Student: The target is a polyketide cyclase from Actinomycetes: MSDQITVTRTVPASPAQLFALLSTPTRHQEIDSADMLRGVEGATEIGGVGDEFVMNMHNGDLGDYQMRNTVTSFDPDRVIGWAPSMHPIDAKKDTIGDVRAEGHTYTWHLEPEGDGTKVTQVYDWSGVQDQGFRGFFPMLTEDQLADSIEKAGRAASS

The starting nanobody, numbered sequentially along its chain, is: QVQLQESGGGLVQAGGSLRLSCAASERIVIRYVMGWFRQGPGKEREFAAAILPLSGITYYADSVKGRFTISRDNDKNTVYLQMNSLKPDDTAVYYCAADRGSLQDEGEFEENADYWGQGTQVTVSS

Computed backbone of the complex, before any changes:
Amino acid sequence: MSDQITVTRTVPASPAQLFALLSTPTRHQEIDSADMLRGVEGATEIGGVGDEFVMNMHNGDLGDYQMRNTVTSFDPDRVIGWAPSMHPIDAKKDTIGDVRAEGHTYTWHLEPEGDGTKVTQVYDWSGVQDQGFRGFFPMLTEDQLADSIEKAGRAASS
Amino acid sequence: QVQLQESGGGLVQAGGSLRLSCAASERIVIRYVMGWFRQGPGKEREFAAAILPLSGITYYADSVKGRFTISRDNDKNTVYLQMNSLKPDDTAVYYCAADRGSLQDEGEFEENADYWGQGTQVTVSS
Repeated sequence: MSDQITVTRTVPASPAQLFALLSTPTRHQEIDSADMLRGVEGATEIGGVGDEFVMNMHNGDLGDYQMRNTVTSFDPDRVIGWAPSMHPIDAKKDTIGDVRAEGHTYTWHLEPEGDGTKVTQVYDWSGVQDQGFRGFFPMLTEDQLADSIEKAGRAASS
Repeated sequence: QVQLQESGGGLVQAGGSLRLSCAASERIVIRYVMGWFRQGPGKEREFAAAILPLSGITYYADSVKGRFTISRDNDKNTVYLQMNSLKPDDTAVYYCAADRGSLQDEGEFEENADYWGQGTQVTVSS
């Protein structure tokens, strides 16, 4: 009865290289395994918990929409994570129903391992309060989360 | 009250193909986990396929993986099951189901589904 997916991979990029990439939302398209990201509005670098960035999104069923990402974890070179919410919260209610599309998180844990990093990504929807919205999860597969880690390793070391 | 209506069943020779449709009376296909179950002669009903709302992530029983494809058309509020390389063991009544909850496993889907269709017969002859 898991409300999360956890994926761990080791990549050759250092924790500092990975953290720099993950704290730079304009670079998130480089690790987008689902091809949903279309660009960032607002701050171009994350500086701490509570910071926000708005990502332009595309999905074949929703079309174009926006997600406001609020940083939930920020421990330099070790942990970074955020909670997406639909922006505005009711933007797609004619499509997905009258639900509050919020409450899930993505968190990246970076642990030094040799010259590289043991990366754990936690995709967690246990915090979704709206039961209608919970029915959409998972929205990403384990393979897509693993692919995102591999892409991050390549992008961060280049 | 949501109504689910299956169609497209029939008689087909082994190796053949059929496409089942499940039309919903209300706009639920984009919002619900949609799935197909089947019950063969003398057997318990079993999970065949499901598709998640929004993401379109699909799940298949091992017995049909690679041969069956679930898909949907949100504008028509309809879910499809394309069945290829059919075998006599695929003979069953096929049921469409809809569940608002998160897909944890096939048993919970079957137990918790909000709506079921009446079923459509598929018969595969050798």

Tutor: Nothing here comes from an assay; all structures and effects on binding are a model's predictions.

Student: Suppose the binder has valine in place of Ile57. Does it become a poorer binder?

Tutor: Yes, a far poorer one is predicted. Ile57, in CDR2, rests against the target's Met139, Leu140 and Thr141, and the mutant cannot be placed reliably. Valine is one carbon smaller, so reach may matter here.

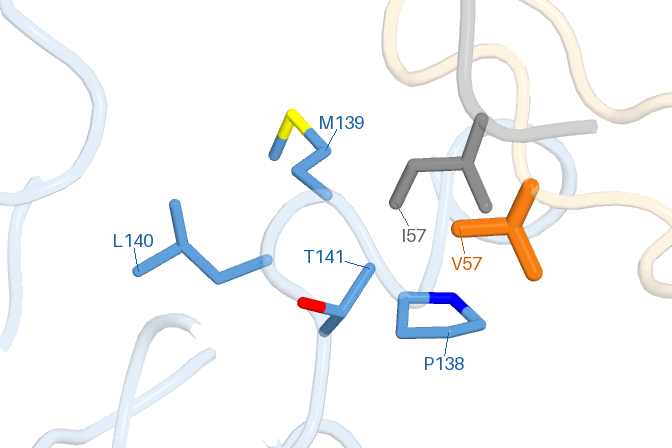
Valine in place of Ile57 near target Met139, Leu140 and Thr141, with the old side chain gray, the new one orange and target residues blue. Here and below, any dashes link polar atoms that lie close in one sampled model; the text goes by what most predictions agree on, which may be fewer bonds.

Student: How does binding shift with methionine in place of Leu54 and glutamate in place of Arg100?

Tutor: It is expected to weaken. Leu54, in CDR2, sits against the target's hydrophobic Leu62, Phe136 and Met139, while Arg100, in CDR3, grazes the surface around target Ile96 and Gly132. The mutant's pose is uncertain, and either the altered shape or the reversed charge could be responsible.

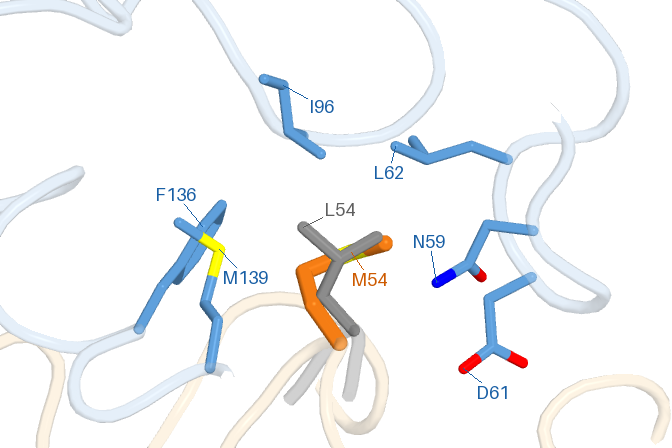
Methionine in place of Leu54, with target Leu62, Phe136 and Met139.

Student: Is a mutant with lysine in place of Pro53 worth synthesizing for tighter binding?

Tutor: No, it is predicted to bind far worse. This CDR2 proline lies against target Phe136, and no dependable pose emerges with lysine. A flexible, charged chain probably suits that aromatic surface poorly, and proline may also shape the loop.

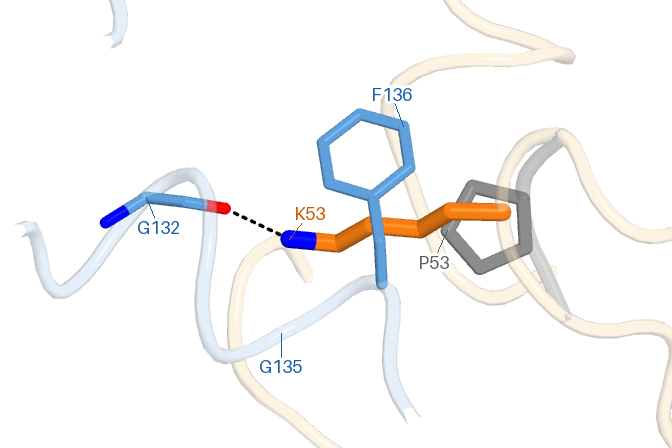
Lysine in place of Pro53, with target Gly135 and Phe136.

Student: With lysine in place of Arg100, would you call the binder stronger or weaker?

Tutor: Neither; predicted binding is comparable. Lysine keeps the charge and settles against target Gly132, which arginine only grazes, and binder Val33 meets target Gly135. Those contacts bring no clear benefit, so the starting design remains the running best.

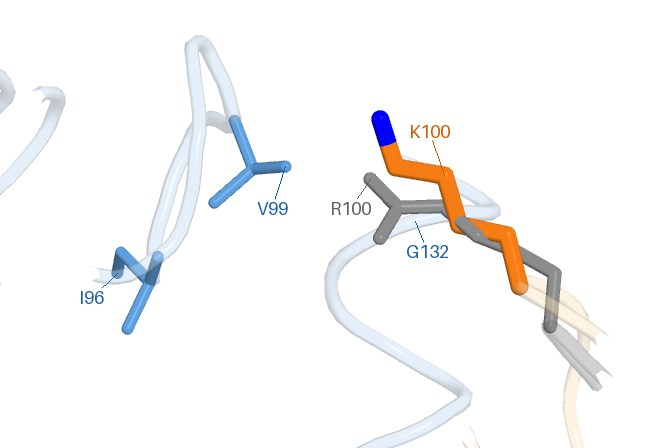
Lysine in place of Arg100, with target Ile96, Val99 and Gly132.

Student: Suppose there is lysine in place of Arg31. Is that a poorer binder?

Tutor: No, it is predicted to be better, and becomes the running best. Arg31, in CDR1, hydrogen-bonds to the backbone of target Asp94 and Thr95 and leans on target Ile96. Lysine keeps only the Ile96 contact, while binder Val33 gains one with target Gly135. The smaller side chain may let the loop seat better, outweighing the lost bonds.

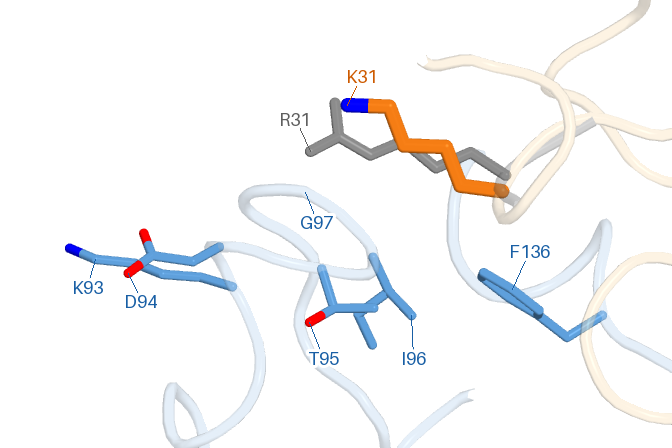
Lysine in place of Arg31, with target Asp94, Thr95 and Ile96.

Student: How does binding shift with threonine in place of Ile30, valine in place of Leu54, and arginine in place of both Pro53 and Ile57?

Tutor: It is expected to weaken sharply, with no trustworthy pose. Ile30, in CDR1, touches target Asp61 and Thr95, and the three CDR2 residues cover a patch including target Leu62, Phe136 and Met139. Losing so much nonpolar contact plausibly hurts, though no single swap can be blamed.

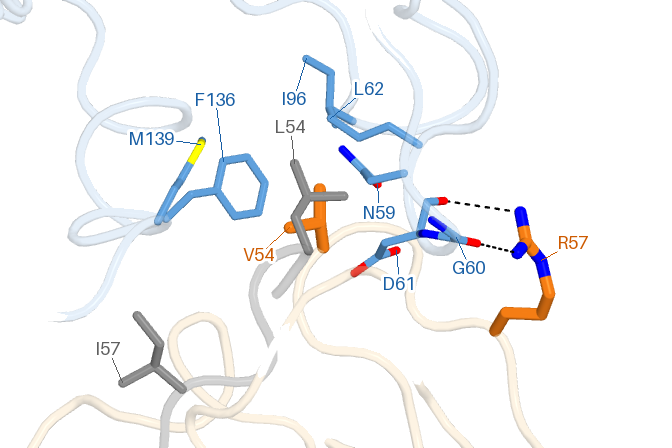
Valine in place of Leu54 and arginine in place of Ile57, with target Leu62, Phe136 and Met139.

Student: Is isoleucine in place of Leu52, with valine in place of Pro53, worth synthesizing?

Tutor: No, predicted binding is far worse. The original CDR2 residues meet target Pro138 and Phe136 respectively, and the mutant has no reliable placement. Both replacements are hydrophobic, which suggests that shape matters too, but their effects cannot be separated.

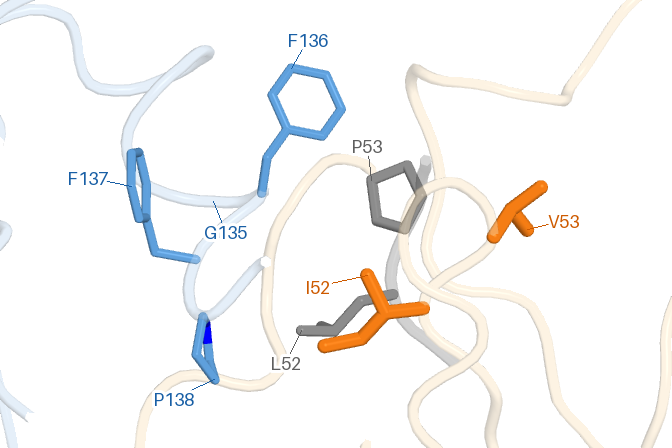
Isoleucine in place of Leu52 and valine in place of Pro53, with target Phe136 and Pro138.

Student: With arginine in place of Ser102, is the binder stronger or weaker?

Tutor: Neither, by prediction. This CDR3 serine lies against target Arg134, and the swap brings two positive charges close. Flexible side chains and surrounding water may soften the repulsion. The running best stays.

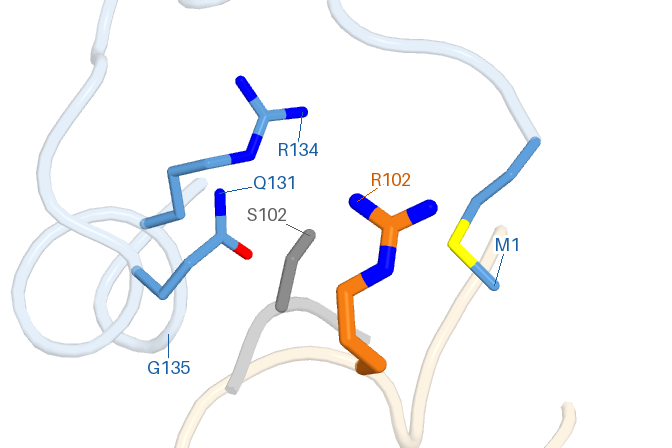
Arginine in place of Ser102, with target Gln131 and Arg134.

Student: Suppose we have serine in place of Lys31, tryptophan in place of Tyr59, tyrosine in place of Arg100 and phenylalanine in place of Ser102. Is the binder poorer?

Tutor: Yes, it is modelled as poorer. Ser31 still touches target Ile96, and Tyr100 keeps the hydrogen bond that Arg100 now makes to that residue's backbone, adding packing against target Ile96 and Val99. However, Trp59 in CDR2 loses a light touch on target Pro138, Phe102 only skims target Arg134 and Gly135, and binder Val33 loses its packing on Gly135. Those losses may outweigh the gains.

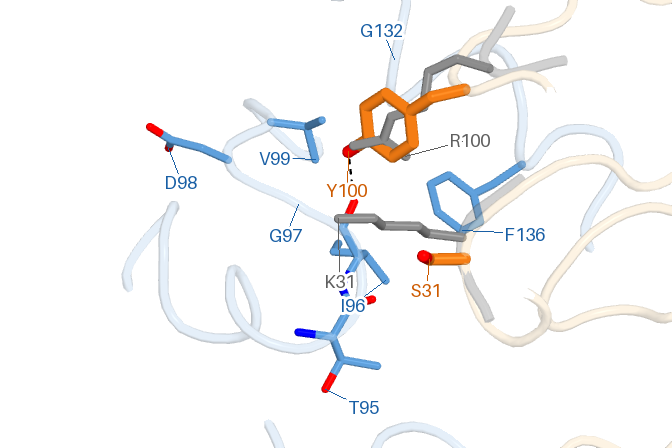
Tyrosine in place of Arg100 and serine in place of Lys31, with target Ile96, Val99 and Gly132.

Student: How does binding shift with alanine in place of Gly101 and glycine in place of Leu103?

Tutor: Little shift is predicted, so neither CDR3 swap is kept. Ala101 firms up a glancing contact with target Gln131, and Gly103 brushes target Gly135 and Phe137, whereas leucine has no lasting partner. Binder Ser102 loses its contact with target Arg134, perhaps cancelling the gain.

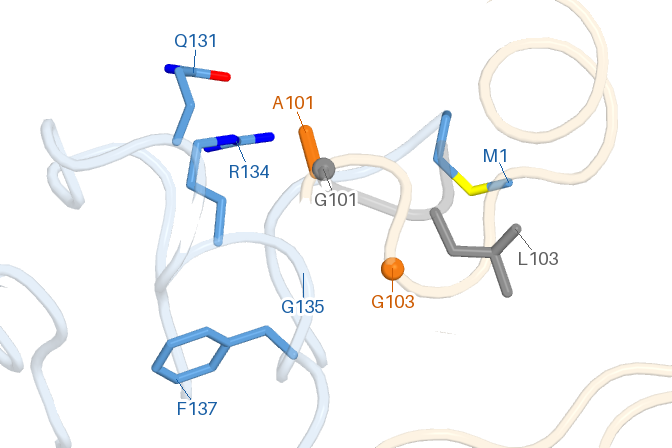
Alanine in place of Gly101 and glycine in place of Leu103, with target Gln131, Gly135 and Phe137.

Student: Is glycine in place of Ser102, with arginine in place of Gln104, worth synthesizing?

Tutor: Yes, it is predicted to bind better, and both swaps join Lys31 in the running best. Gly102 gives up serine's contact with target Arg134. Nearby in CDR3, Gln104 grazes target Met1, Asp3 and Arg134, while arginine grazes only Met1 and Arg134. These contacts do not explain the improvement.

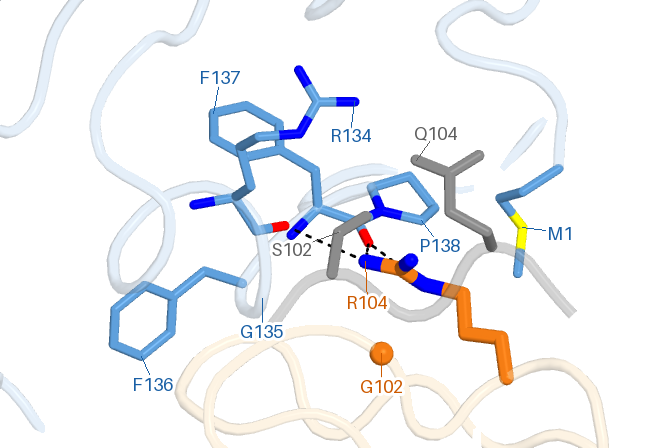
Arginine in place of Gln104 and glycine in place of Ser102 near target Met1 and Arg134, with the old binder laid onto the new pose.

Student: With isoleucine in place of Tyr59, is the result stronger or weaker?

Tutor: Weaker, in the prediction. Tyrosine lightly touches target Pro138, and isoleucine holds no consistent contact. So small a loss hardly explains the result, though the ring might also support CDR2.

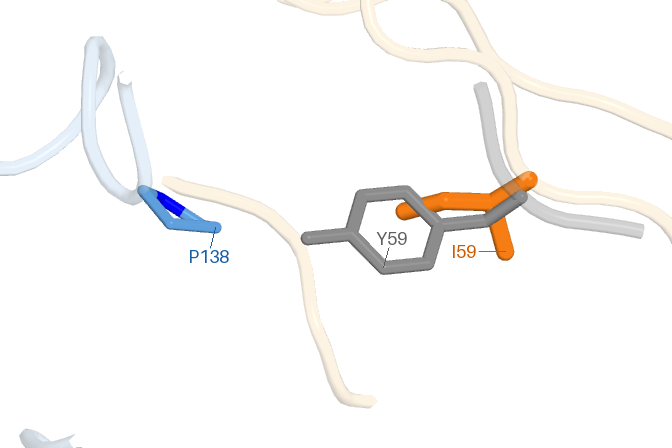
Isoleucine in place of Tyr59, with target Pro138.

Student: Suppose there is phenylalanine in place of Leu103. Does binding suffer?

Tutor: No, it is expected to be about as good as before. Neither side chain engages the target steadily. Binder Arg104 gains a salt bridge to target Asp3 without evident benefit, and the running best stays.

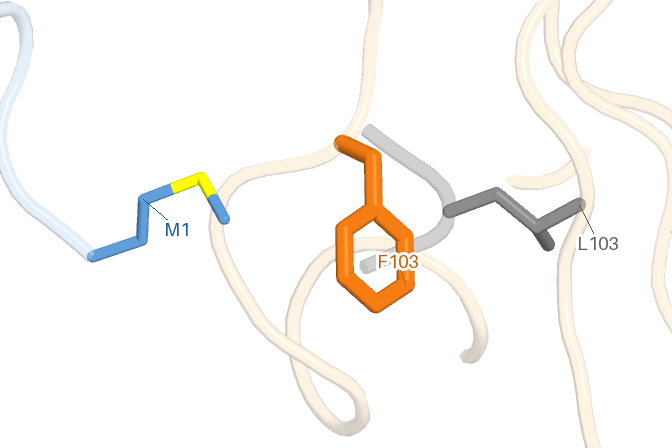
Phenylalanine in place of Leu103 near target Met1, with the old binder laid onto the new pose.

Student: How does binding shift with isoleucine in place of Val33?

Tutor: No real shift is predicted. In the running best, this CDR1 valine only just reaches target Gly135. The longer isoleucine rests against it, but that alone seems insufficient, and valine stays.

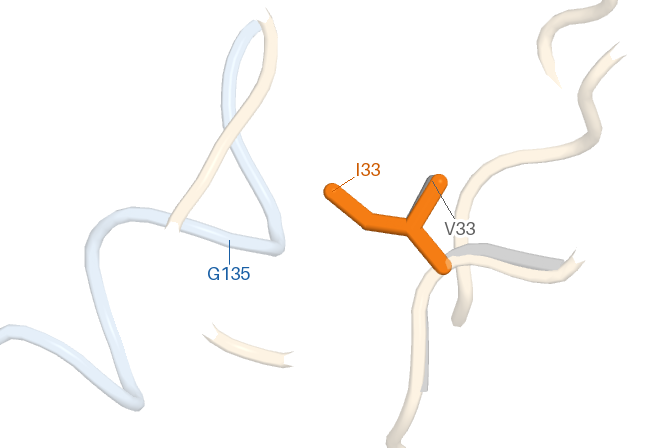
Isoleucine in place of Val33, with target Gly135.

Student: Is it worth synthesizing a mutant with isoleucine in place of both Val33 and Leu52, leucine in place of Asp99 and phenylalanine in place of Leu103?

Tutor: Yes, predicted binding is far better, and all four are kept. Ile33 closes on target Gly135, position 52 moves from target Pro138 to Phe136, and Phe103 now meets target Met1. Leu99 in CDR3, like the aspartate, has no stable target contact. Elsewhere, binder Pro53 gains target Gly135, Tyr59 reaches target Met1, and Ser55 hydrogen-bonds to the backbone of target Pro138.

The loops may be settling together into a closer fit, but no swap earns the credit alone. Ile33 and Phe103 each change little singly, Leu99 is never isolated, and Ile52 also appears in the much poorer mutant with Val53.

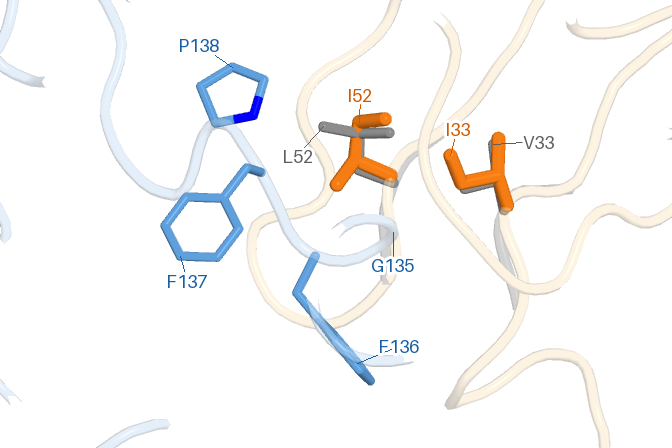
Isoleucine in place of both Leu52 and Val33, with target Gly135, Phe136 and Pro138.

Student: Which design is best overall?

Tutor: That one, carrying Lys31, Ile33, Ile52, Leu99, Gly102, Phe103 and Arg104. Its interface is modelled with confidence, and it is predicted to bind far better than the start: QVQLQESGGGLVQAGGSLRLSCAASERIVIKYIMGWFRQGPGKEREFAAAIIPLSGITYYADSVKGRFTISRDNDKNTVYLQMNSLKPDDTAVYYCAALRGGFRDEGEFEENADYWGQGTQVTVSS

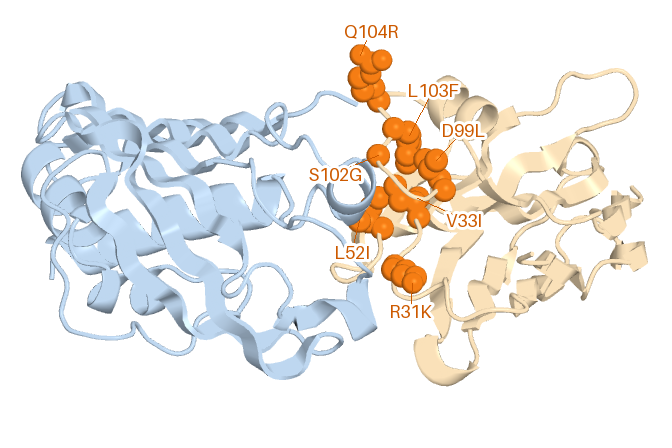
The whole final complex, with the target pale blue, the binder pale orange and side chains that differ from the start as orange spheres.

Student: What does this target want from a binder?

Tutor: The predictions favor closely fitting nonpolar side chains over the target's Leu62, Ile96 and the stretch from Gly135 to Thr141. Binder Ile52, Pro53, Leu54 and Ile57 supply that core, with Ile33 alongside. They prefer lysine to arginine at binder position 31 and tyrosine to isoleucine at 59, whose ring joins Phe103 against target Met1.

Polar contacts complete the modelled interface: framework Arg72 and Asn74 engage target Asp61, while binder Ser55, Arg100 and Arg104 bond to the target's backbone.

The predictions argue against shortening Ile57, replacing Pro53 or putting charge into the CDR2 core. Binder positions 101 to 104 appear more tolerant, and swaps that do little alone can still belong to a much better combination.